Shaping an antibody Fv against a LytR attenuator

A surface that mixes exposed aromatic rings, acidic side chains and loop backbone poses a chemical problem: a binder must cover the nonpolar parts while compensating the polar groups for the water they lose. The site considered here, on the LytR cell envelope-related transcriptional attenuator from Actinomycetospora, was such a surface.

The target sequence was: MGPPMGPSIAPGAADAGPPAVTSAVTVRVYNNSTIIGLADRAADELRRRGWNVVEVGNYPYGVIPVSTVYFRVGTEEEHAARVLAEQFGVRAMPRFEGIRDASPGLILIATRDWGAGTG

The starting antibody Fv was: VH: QVQLVQSGGEVKKPGASVKVSCKASGYNSDIYGLSWVRQAPGQGLEWMGWINADLGQTKYAQKVQGRVSMTIDTHTSTANMELRSLRSDDTAVYYCAKDNPGLKSLTDWNALAVWGQGTTVTVSS VL: DVVMTQSPLSLPVTLGQPASISCRSSQSFLDSDSDSLLSWFQQRPGQSPRRLIYKVSKRASGVPDRFSGSGSGTDFTLKISRVEAEDVGVYYCMQMNIMPVTFGGGTKVEIK

Here is the predicted structure of the unmutated complex.
């Protein structure tokens, strides 16, 4: 925790440190498992870390081998995805072709390994 | 205005194989997800399997597991379904059906949005 | 596998009158992750199936507004508010919530 957010106008204060990367992007969370409520639980965990989860749903269109956060290459999402991936022990990957054109923001597809990698 | 055009009908003997092709053309002709569905004479629709081109994965209905192979050549936008060890109860019209992904949200994914014209496969001695 | 049961199997209707088709699943699609991935298809005589409705109630592009879908859990309904001659055919529901994909057995709509 940096110094208090007092009336500092000077950039670079530690507690005015980067708006958390969590506020720079939105996150959409999808369940790719048979575990009821997995995406809702994952979304709650993300929100407790400050991520802006704007949608929760299902992704039944294949088997993602491990929970993965997808990002648009060449955008601020790339850094955000790596931070999220490290926080939760998940994979970060560029969007694949079938989700390339979805709305901006991170796409987290959670599988049955959610929570196992974080430990 | 995507169109799926399938290969022509075929007559086969029991024990043979058949390969049905499905080519997407026109606007939005990329194939991300594609199902094969068949319909025996006078009967309903039976899902045979699905291929996800992005993940390189297939899922086959249990009834045809071990006898079916599905592929997509993304360069030519052509899907193929091969059914081996044909039996008389494989006589059916075989359809390909393409998914359209949602533009905003994955919850709007449009499964089996576009269908081919069908390919009649007749298995008789 | 999820069994999708349609009723009625045959539905004779009078032109201009409403029609209603039921689809019941053997497993509920209600869970905390929301959306039922339930679709309705129309197959006119001699034609390929055509998608009418997806996600329970969303009309596919080009589908007239006389078609509507509703339902939740295990019970889903397709309604045609005023049947027209071109609505003759077999109607199928399909679920994609739980693999493998399964279709209902079909409902044949005929004009009296």
């Amino acid at each position: 925790m940096g110094p208090p957010m007092g009336p500092s106008i000077a950039p670079g204060a530690a507690d005015a440190g980067p708006p958390a990367v969590t506020s720079a992007v939105t996150v959409r969370v999808y369940n790719n498992s048979t575990i009821i409520g997995l995406a809702d639980r994952a979304a709650d965990e993300l929100r407790r870390r400050g991520w802006n989860v704007v949608e929760v749903g299902n992704y039944p269109y294949g088997v993602i081998p491990v929970s993965t956060v997808y990002f648009r290459v060449g955008t601020e999402e790339e850094h955000a995805a790596r931070v999220l991936a490290e926080q939760f022990g998940v994979r970060a990957m560029p969007r694949f072709e079938g989700i390339r054109d979805a709305s901006p923001g991170l796409i987290l597809i959670a599988t049955r390994d959610w929570g196992a990698g974080t430990g | 205005q995507v169109q799926l055009v399938q290969s022509g009908g075929e007559v086969k003997k029991p024990g043979a194989s058949v390969k049905v092709s499905c080519k997407a053309s026109g606007y939005n002709s990329d194939i991300y997800g594609l199902s094969w569905v068949r319909q025996a004479p006078g009967q309903g629709l039976e899902w045979m399997g699905w291929i996800n081109a992005d993940l390189g994965q297939t899922k086959y209905a249990q009834k045809v597991q071990g006898r079916v192979s599905m592929t997509i050549d993304t360069h030519t936008s052509t899907a193929n379904m091969e059914l081996r060890s044909l039996r008389s109860d494989d006589t059916a019209v075989y359809y390909c059906a393409k998914d359209n992904p949602g533009l905003k949200s994955l919850t709007d994914w449009n499964a089996l949005a576009v269908w081919g014209q069908g390919t009649t496969v007749t298995v008789s001695s | 596998d999820v069994v999708m049961t349609q009723s009625p199997l045959s539905l004779p209707v009078t032109l201009g009158q409403p029609a209603s088709i039921s689809c019941r699943s053997s497993q509920s699609f209600l869970d905390s992750d929301s959306d039922s991935l339930l679709s309705w298809f129309q197959q006119r005589p001699g034609q390929s199936p055509r998608r009418l409705i997806y996600k329970v109630s969303k009309r596919a592009s080009g589908v007239p507004d006389r078609f509507s879908g509703s339902g939740s859990g295990t019970d889903f309904t397709l309604k045609i508010s005023r049947v027209e001659a071109e609505d003759v055919g077999v109607y199928y529901c399909m679920q994609m919530n739980i693999m493998p994909v399964t279709f209902g057995g079909g409902t044949k709509v005929e004009i009296k």

HC and LC mark the antibody's heavy and light chains, each numbered sequentially. All structures and outcomes were computed predictions about the interface, and none was measured.

Round 1 changed Y to E at HC position 32, L to K at HC 103 and L to F at HC 106. HC Y32 had rested on target E97 and G98, HC L103 had grazed target D101 to S103, and HC L106 had nestled among target Y30, Y59, I99 and I107. Against the starting design, the predicted outcome was a large loss. No reliable pose emerged, but an acid beside target E97 or a ring crowding the nonpolar patch may have been responsible.

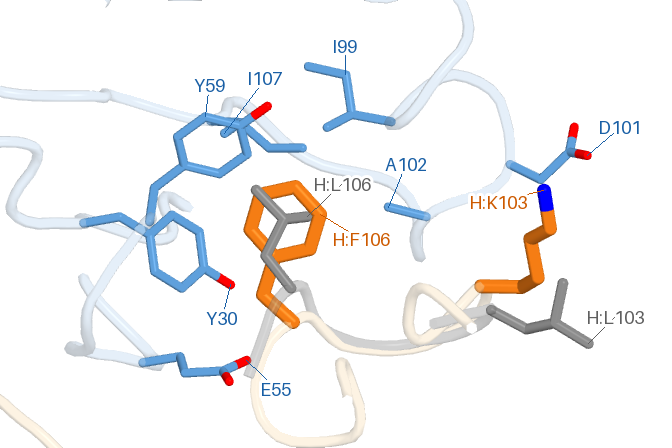
HC L106F and L103K are shown near target Y30, Y59, I99 and D101, with old side chains gray, new ones orange and target residues blue. Here and below, any dashes link polar atoms that lie close in one sampled model; the discussion ignores those that don't recur across predictions.

Round 2 changed only L to N at HC position 106, the CDR-H3 residue on that patch. With this mutation installed, the antibody was predicted to be an inferior binder. Its placement was uncertain, but asparagine is close to leucine in size, which suggested that polarity was the trouble.

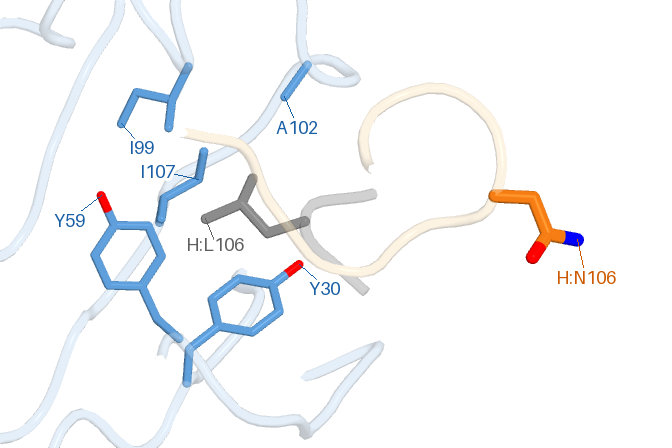
HC L106N is overlaid on the earlier pose beside target Y30, Y59, I99 and I107.

Round 3 combined L to M at HC position 106, W to N at HC 109 and D to F at LC 33. Near the leucine's patch, HC W109 had covered target Y59, Y61 and G98, while LC D33 had hydrogen-bonded to target N31 and the backbone of A39 and D40. Set against the running best, the variant was modelled as a weaker binder. It could not be placed with confidence, though losing the broad tryptophan ring was a plausible cost.

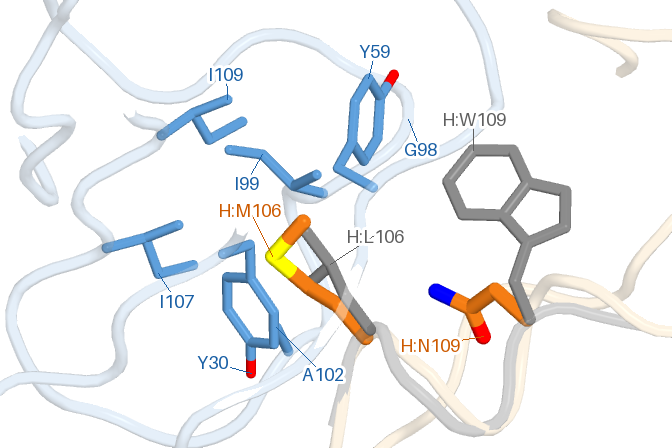
HC L106M and W109N are shown with target Y30, Y59, G98 and I99.

Round 4 changed Q to T at HC position 57, L to H at HC 106 and D to V at LC 33. HC Q57 had hydrogen-bonded to the backbone of target V63, and the other two had held the contacts already described. Together the mutations greatly loosened predicted binding. No trustworthy structure resulted. Threonine may have fallen short of the backbone, or histidine may have been too polar for the leucine's patch.

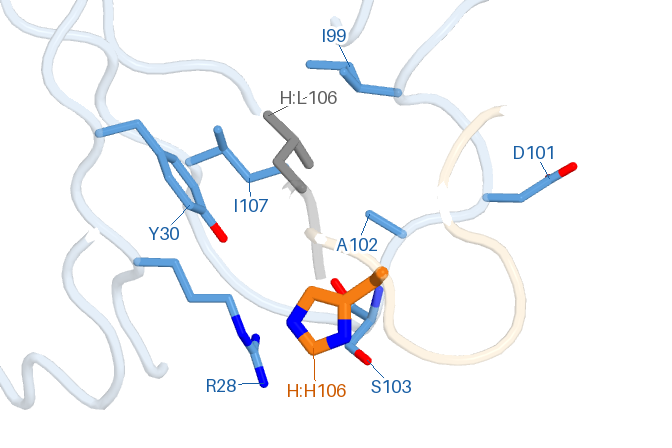
HC L106H is overlaid on the earlier pose near target Y30, I99 and I107.

Round 5 changed Y to W at HC position 32, L to D at HC 55 and S to T at LC 32. The tyrosine had lain against target E97 and G98, the leucine against target G62 and I64, and the serine had hydrogen-bonded to target D40. Predicted affinity was sharply reduced. The pose was unresolved, but forcing a carboxylate against target I64 was one possible cause.

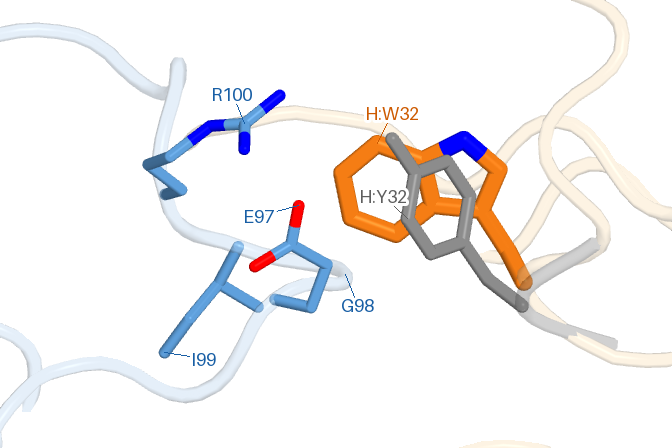
HC Y32W is overlaid on the earlier pose beside target E97 to R100.

Round 6 changed L to T at HC position 103, S to I at HC 105 and T to L at HC 107. HC S105 had hydrogen-bonded to target E55, whereas the other two had only brushed the target. The predicted outcome was a wash, and the starting design stayed. HC T103 remained peripheral, HC I105 made no lasting contact and HC L107 met target Y30, while HC L106 left target Y59 and HC W109 left target G98. Gains and losses may have cancelled.

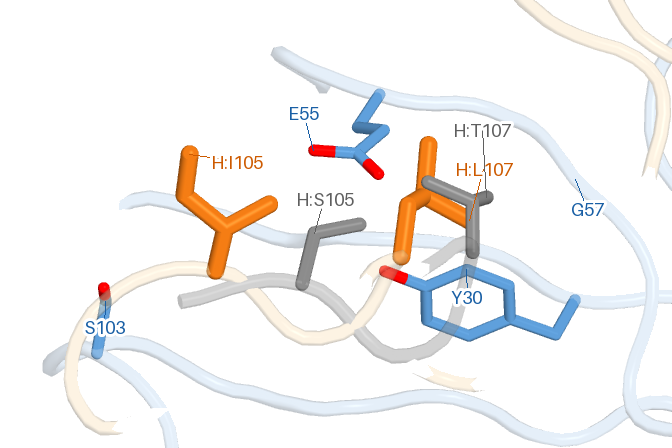
HC T107L and S105I are shown with target Y30, E55, G57 and S103.

Round 7 changed Y to H at HC position 32, G to I at HC 33 and T to L at HC 107. The tyrosine had contacted target E97 and G98, the glycine had lacked a steady partner, and the threonine had skimmed target Y30, E55 and G57. With these installed, the antibody was predicted to be a superior binder and became the running best. HC H32 kept the tyrosine's contacts, HC I33 reached target Y61 and HC L107 lay against target E55. The added packing apparently outweighed contacts lost by HC D54, L106 and W109, although no single mutation could be credited from this round.

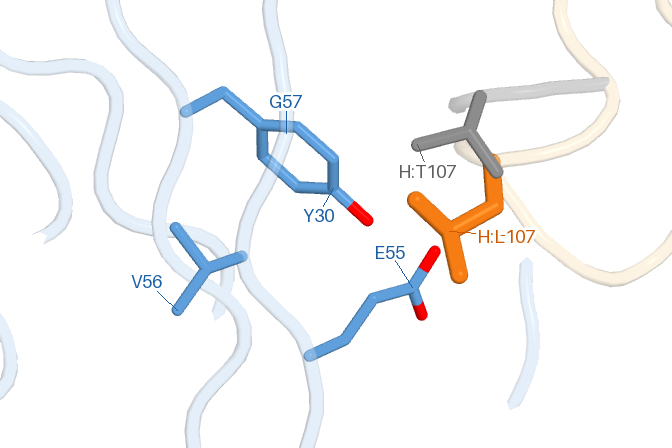
HC T107L is shown with target Y30, E55, V56 and G57.

Round 8 changed I back to G at HC position 33, removing the side chain that had touched target Y61. Set against the running best, this variant was a weaker predicted binder. The glycine held no contact, and HC W109 slipped from target Y59 and I99, although HC L55, Q57 and L106 gained packing. This isolated the isoleucine as a contributor, probably because it covered target Y61 and helped seat the tryptophan.

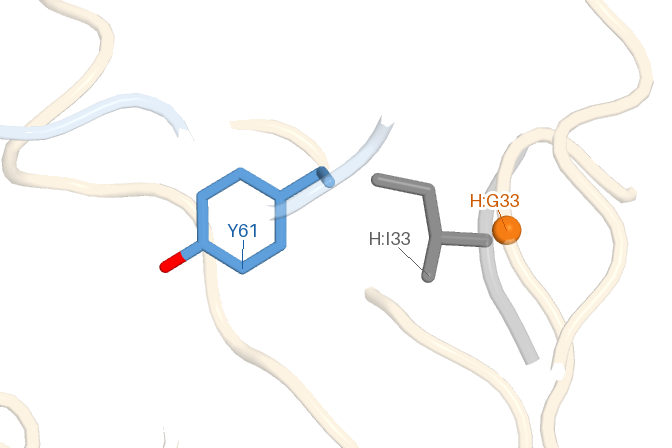
HC I33G is shown beside target Y61.

Round 9 changed D to V at HC position 54, K to H at HC 104 and S to I at LC 32. HC D54 had touched target F96 and hydrogen-bonded to the backbone of G98. The HC K104 backbone had bonded to target S103, and LC S32 to target D40. The mutations loosened modelled binding severely. No dependable pose was found, but neither valine nor isoleucine could have supplied the old side-chain hydrogen bonds.

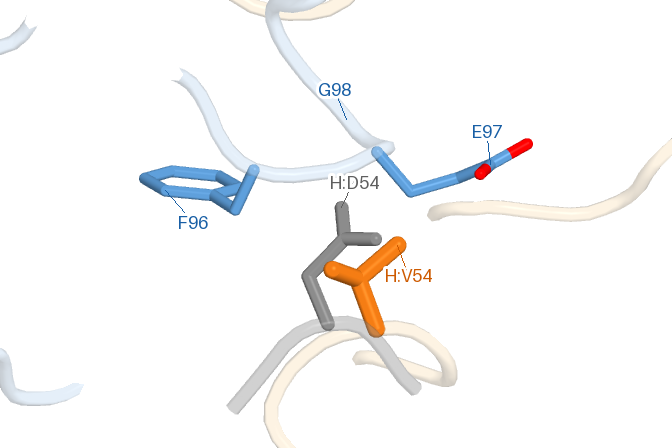
HC D54V is shown with target F96, E97 and G98.

Round 10 changed L to E at HC position 107, where leucine had leaned on target E55. Predicted affinity was essentially unchanged, and leucine was retained. The glutamate met target G57 and hydrogen-bonded to the backbone of N58, but sat near the like charge of target E55, and HC W109 lost target Y59. These effects probably offset one another.

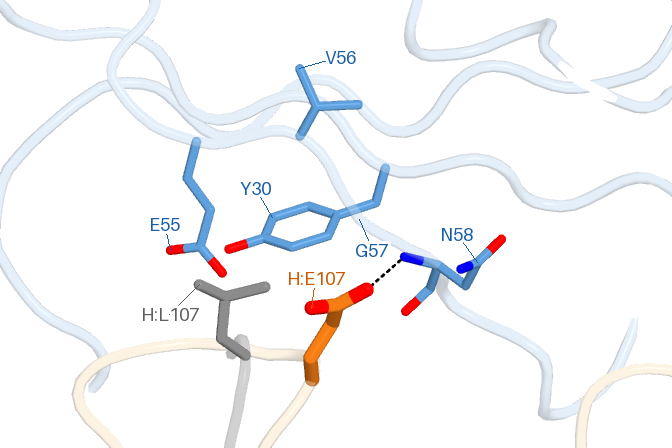
HC L107E is shown with target E55, G57 and N58.

Round 11 changed I to L at HC position 33, W to L at HC 50 and D to E at HC 54. HC I33 and W50 had both pressed on target Y61, the latter also on G62, and HC D54 had engaged target F96 and G98. The computed outcome was a large loss against the running best. The complex could not be modelled reliably. Less cover for target Y61, or an acid too long for its backbone partner, might have explained the result.

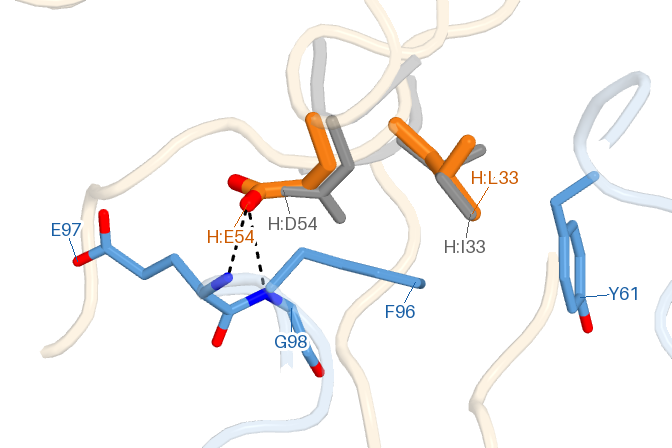
HC D54E and I33L are shown with target Y61, F96, E97 and G98.

Round 12 changed P to R at HC position 101 and D to N at both LC 33 and LC 35. HC P101 had grazed target G98, and LC D35 target N58. LC D33 had hydrogen-bonded to target N31 and the helix from L38 to D40, close to the charge of D40. With these installed, the antibody was predicted to bind better, and all three were carried forward. HC R101 lightly touched target E97 and D101, LC N35 brushed target V56, and LC N33 had no steady contact. Direct contacts did not explain the gain, but a less negative antibody plausibly suited this acidic site.

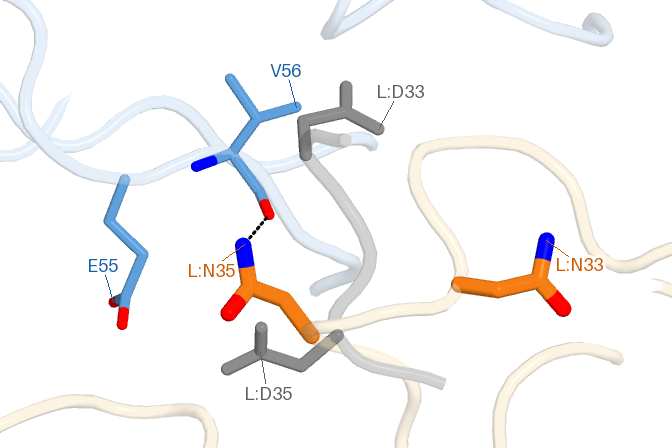
LC D33N and D35N are shown with target E55 and V56, with the old binder overlaid on the new pose.

Round 13 changed N to G at HC position 110, which had made no lasting target contact. Set against the running best, the variant was a stronger predicted binder and replaced it. The glycine backbone and HC D99 both hydrogen-bonded to target Y61, and HC L55 reached target Y59. Meanwhile HC S105 released target E55, and HC L106 left target Y30 and I99. Glycine's small size and backbone freedom probably let CDR-H3 resettle around target Y61.

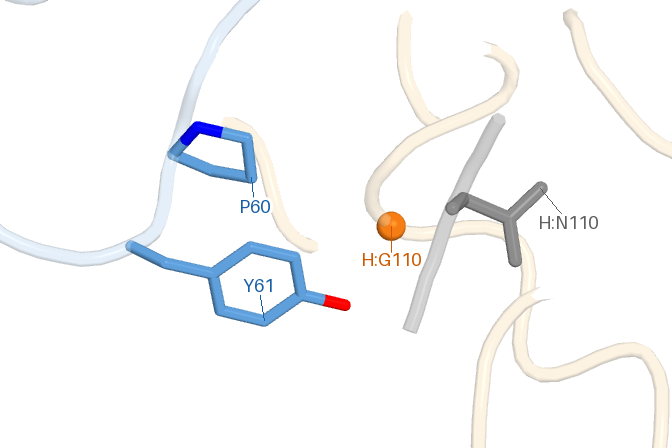
HC N110G is shown with target P60 and Y61, with the old binder overlaid on the new pose.

Round 14 changed L to F at HC position 106, F to W at LC 29 and L to F at LC 37. HC L106 by then had no steady partner, LC F29 had skimmed target I36, and LC L37 had rested on target N58 and P60. The mutations loosened predicted binding and were discarded. HC F106 lay on target Y59 to Y61, LC W29 found no partner, and LC F37 kept only target P60. The pose shifted, making some new contacts but costing HC H32, N52 and D54 packing on target G98, Y61 and F96, respectively. The added bulk may have displaced a better fit.

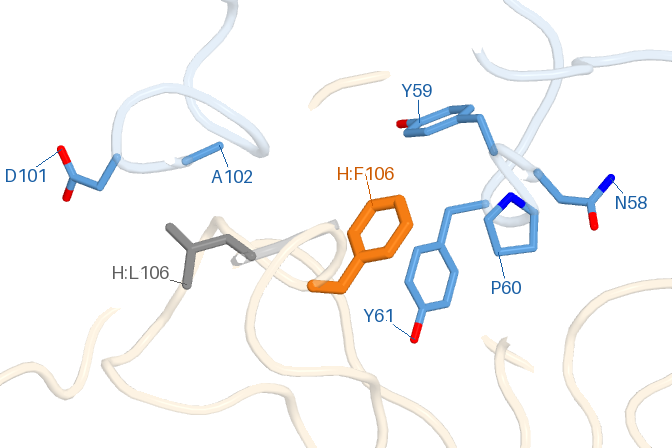
HC L106F is shown with target Y59, P60 and Y61.

The best design came from round 13 and was predicted, with a confidently modelled interface, to bind far better than the start. It carried HC Y32H, G33I, P101R, T107L and N110G, with LC D33N and D35N.

Its sequence was: VH: QVQLVQSGGEVKKPGASVKVSCKASGYNSDIHILSWVRQAPGQGLEWMGWINADLGQTKYAQKVQGRVSMTIDTHTSTANMELRSLRSDDTAVYYCAKDNRGLKSLLDWGALAVWGQGTTVTVSS VL: DVVMTQSPLSLPVTLGQPASISCRSSQSFLDSNSNSLLSWFQQRPGQSPRRLIYKVSKRASGVPDRFSGSGSGTDFTLKISRVEAEDVGVYYCMQMNIMPVTFGGGTKVEIK

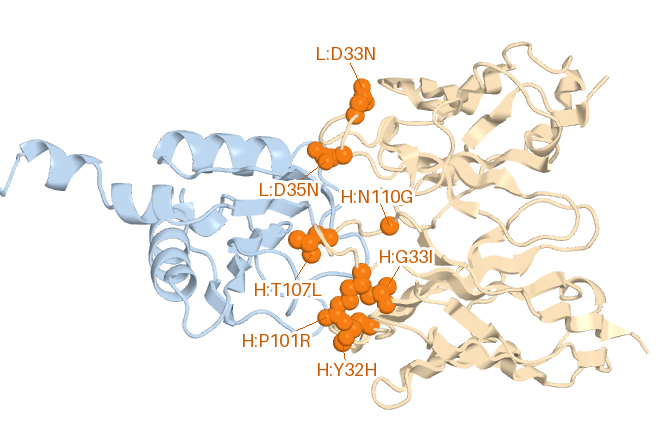
The final complex is shown with the target pale blue, the binder pale orange and side chains that differ from the start as orange spheres.

The predictions favored enclosing the target's Y59 to G62 loop with nonpolar and aromatic side chains: HC I33, W50, L55 and W109, and LC L37 and M96. Glycine suited HC 110, where it joined HC N52 and D99 in hydrogen-bonding to target Y61, while polar HC D54 and Q57 held target backbone. The patch at target Y30, I99 and I107 was covered by leucine, first HC L106 and finally HC L107. Around the target's acids, the predictions favored fewer negative charges, with neutral amides at LC 33 and 35 and salt bridges from HC R101 to target D101 and from LC K55 to target E55.

The clearest things to avoid were removing the side chain at HC 33 and putting a polar amide on the nonpolar patch. With less certainty, because those mutations came in groups, the predictions also disfavored shrinking the interface tryptophans, replacing HC D54, charging HC 55 and adding aromatic bulk at HC 106.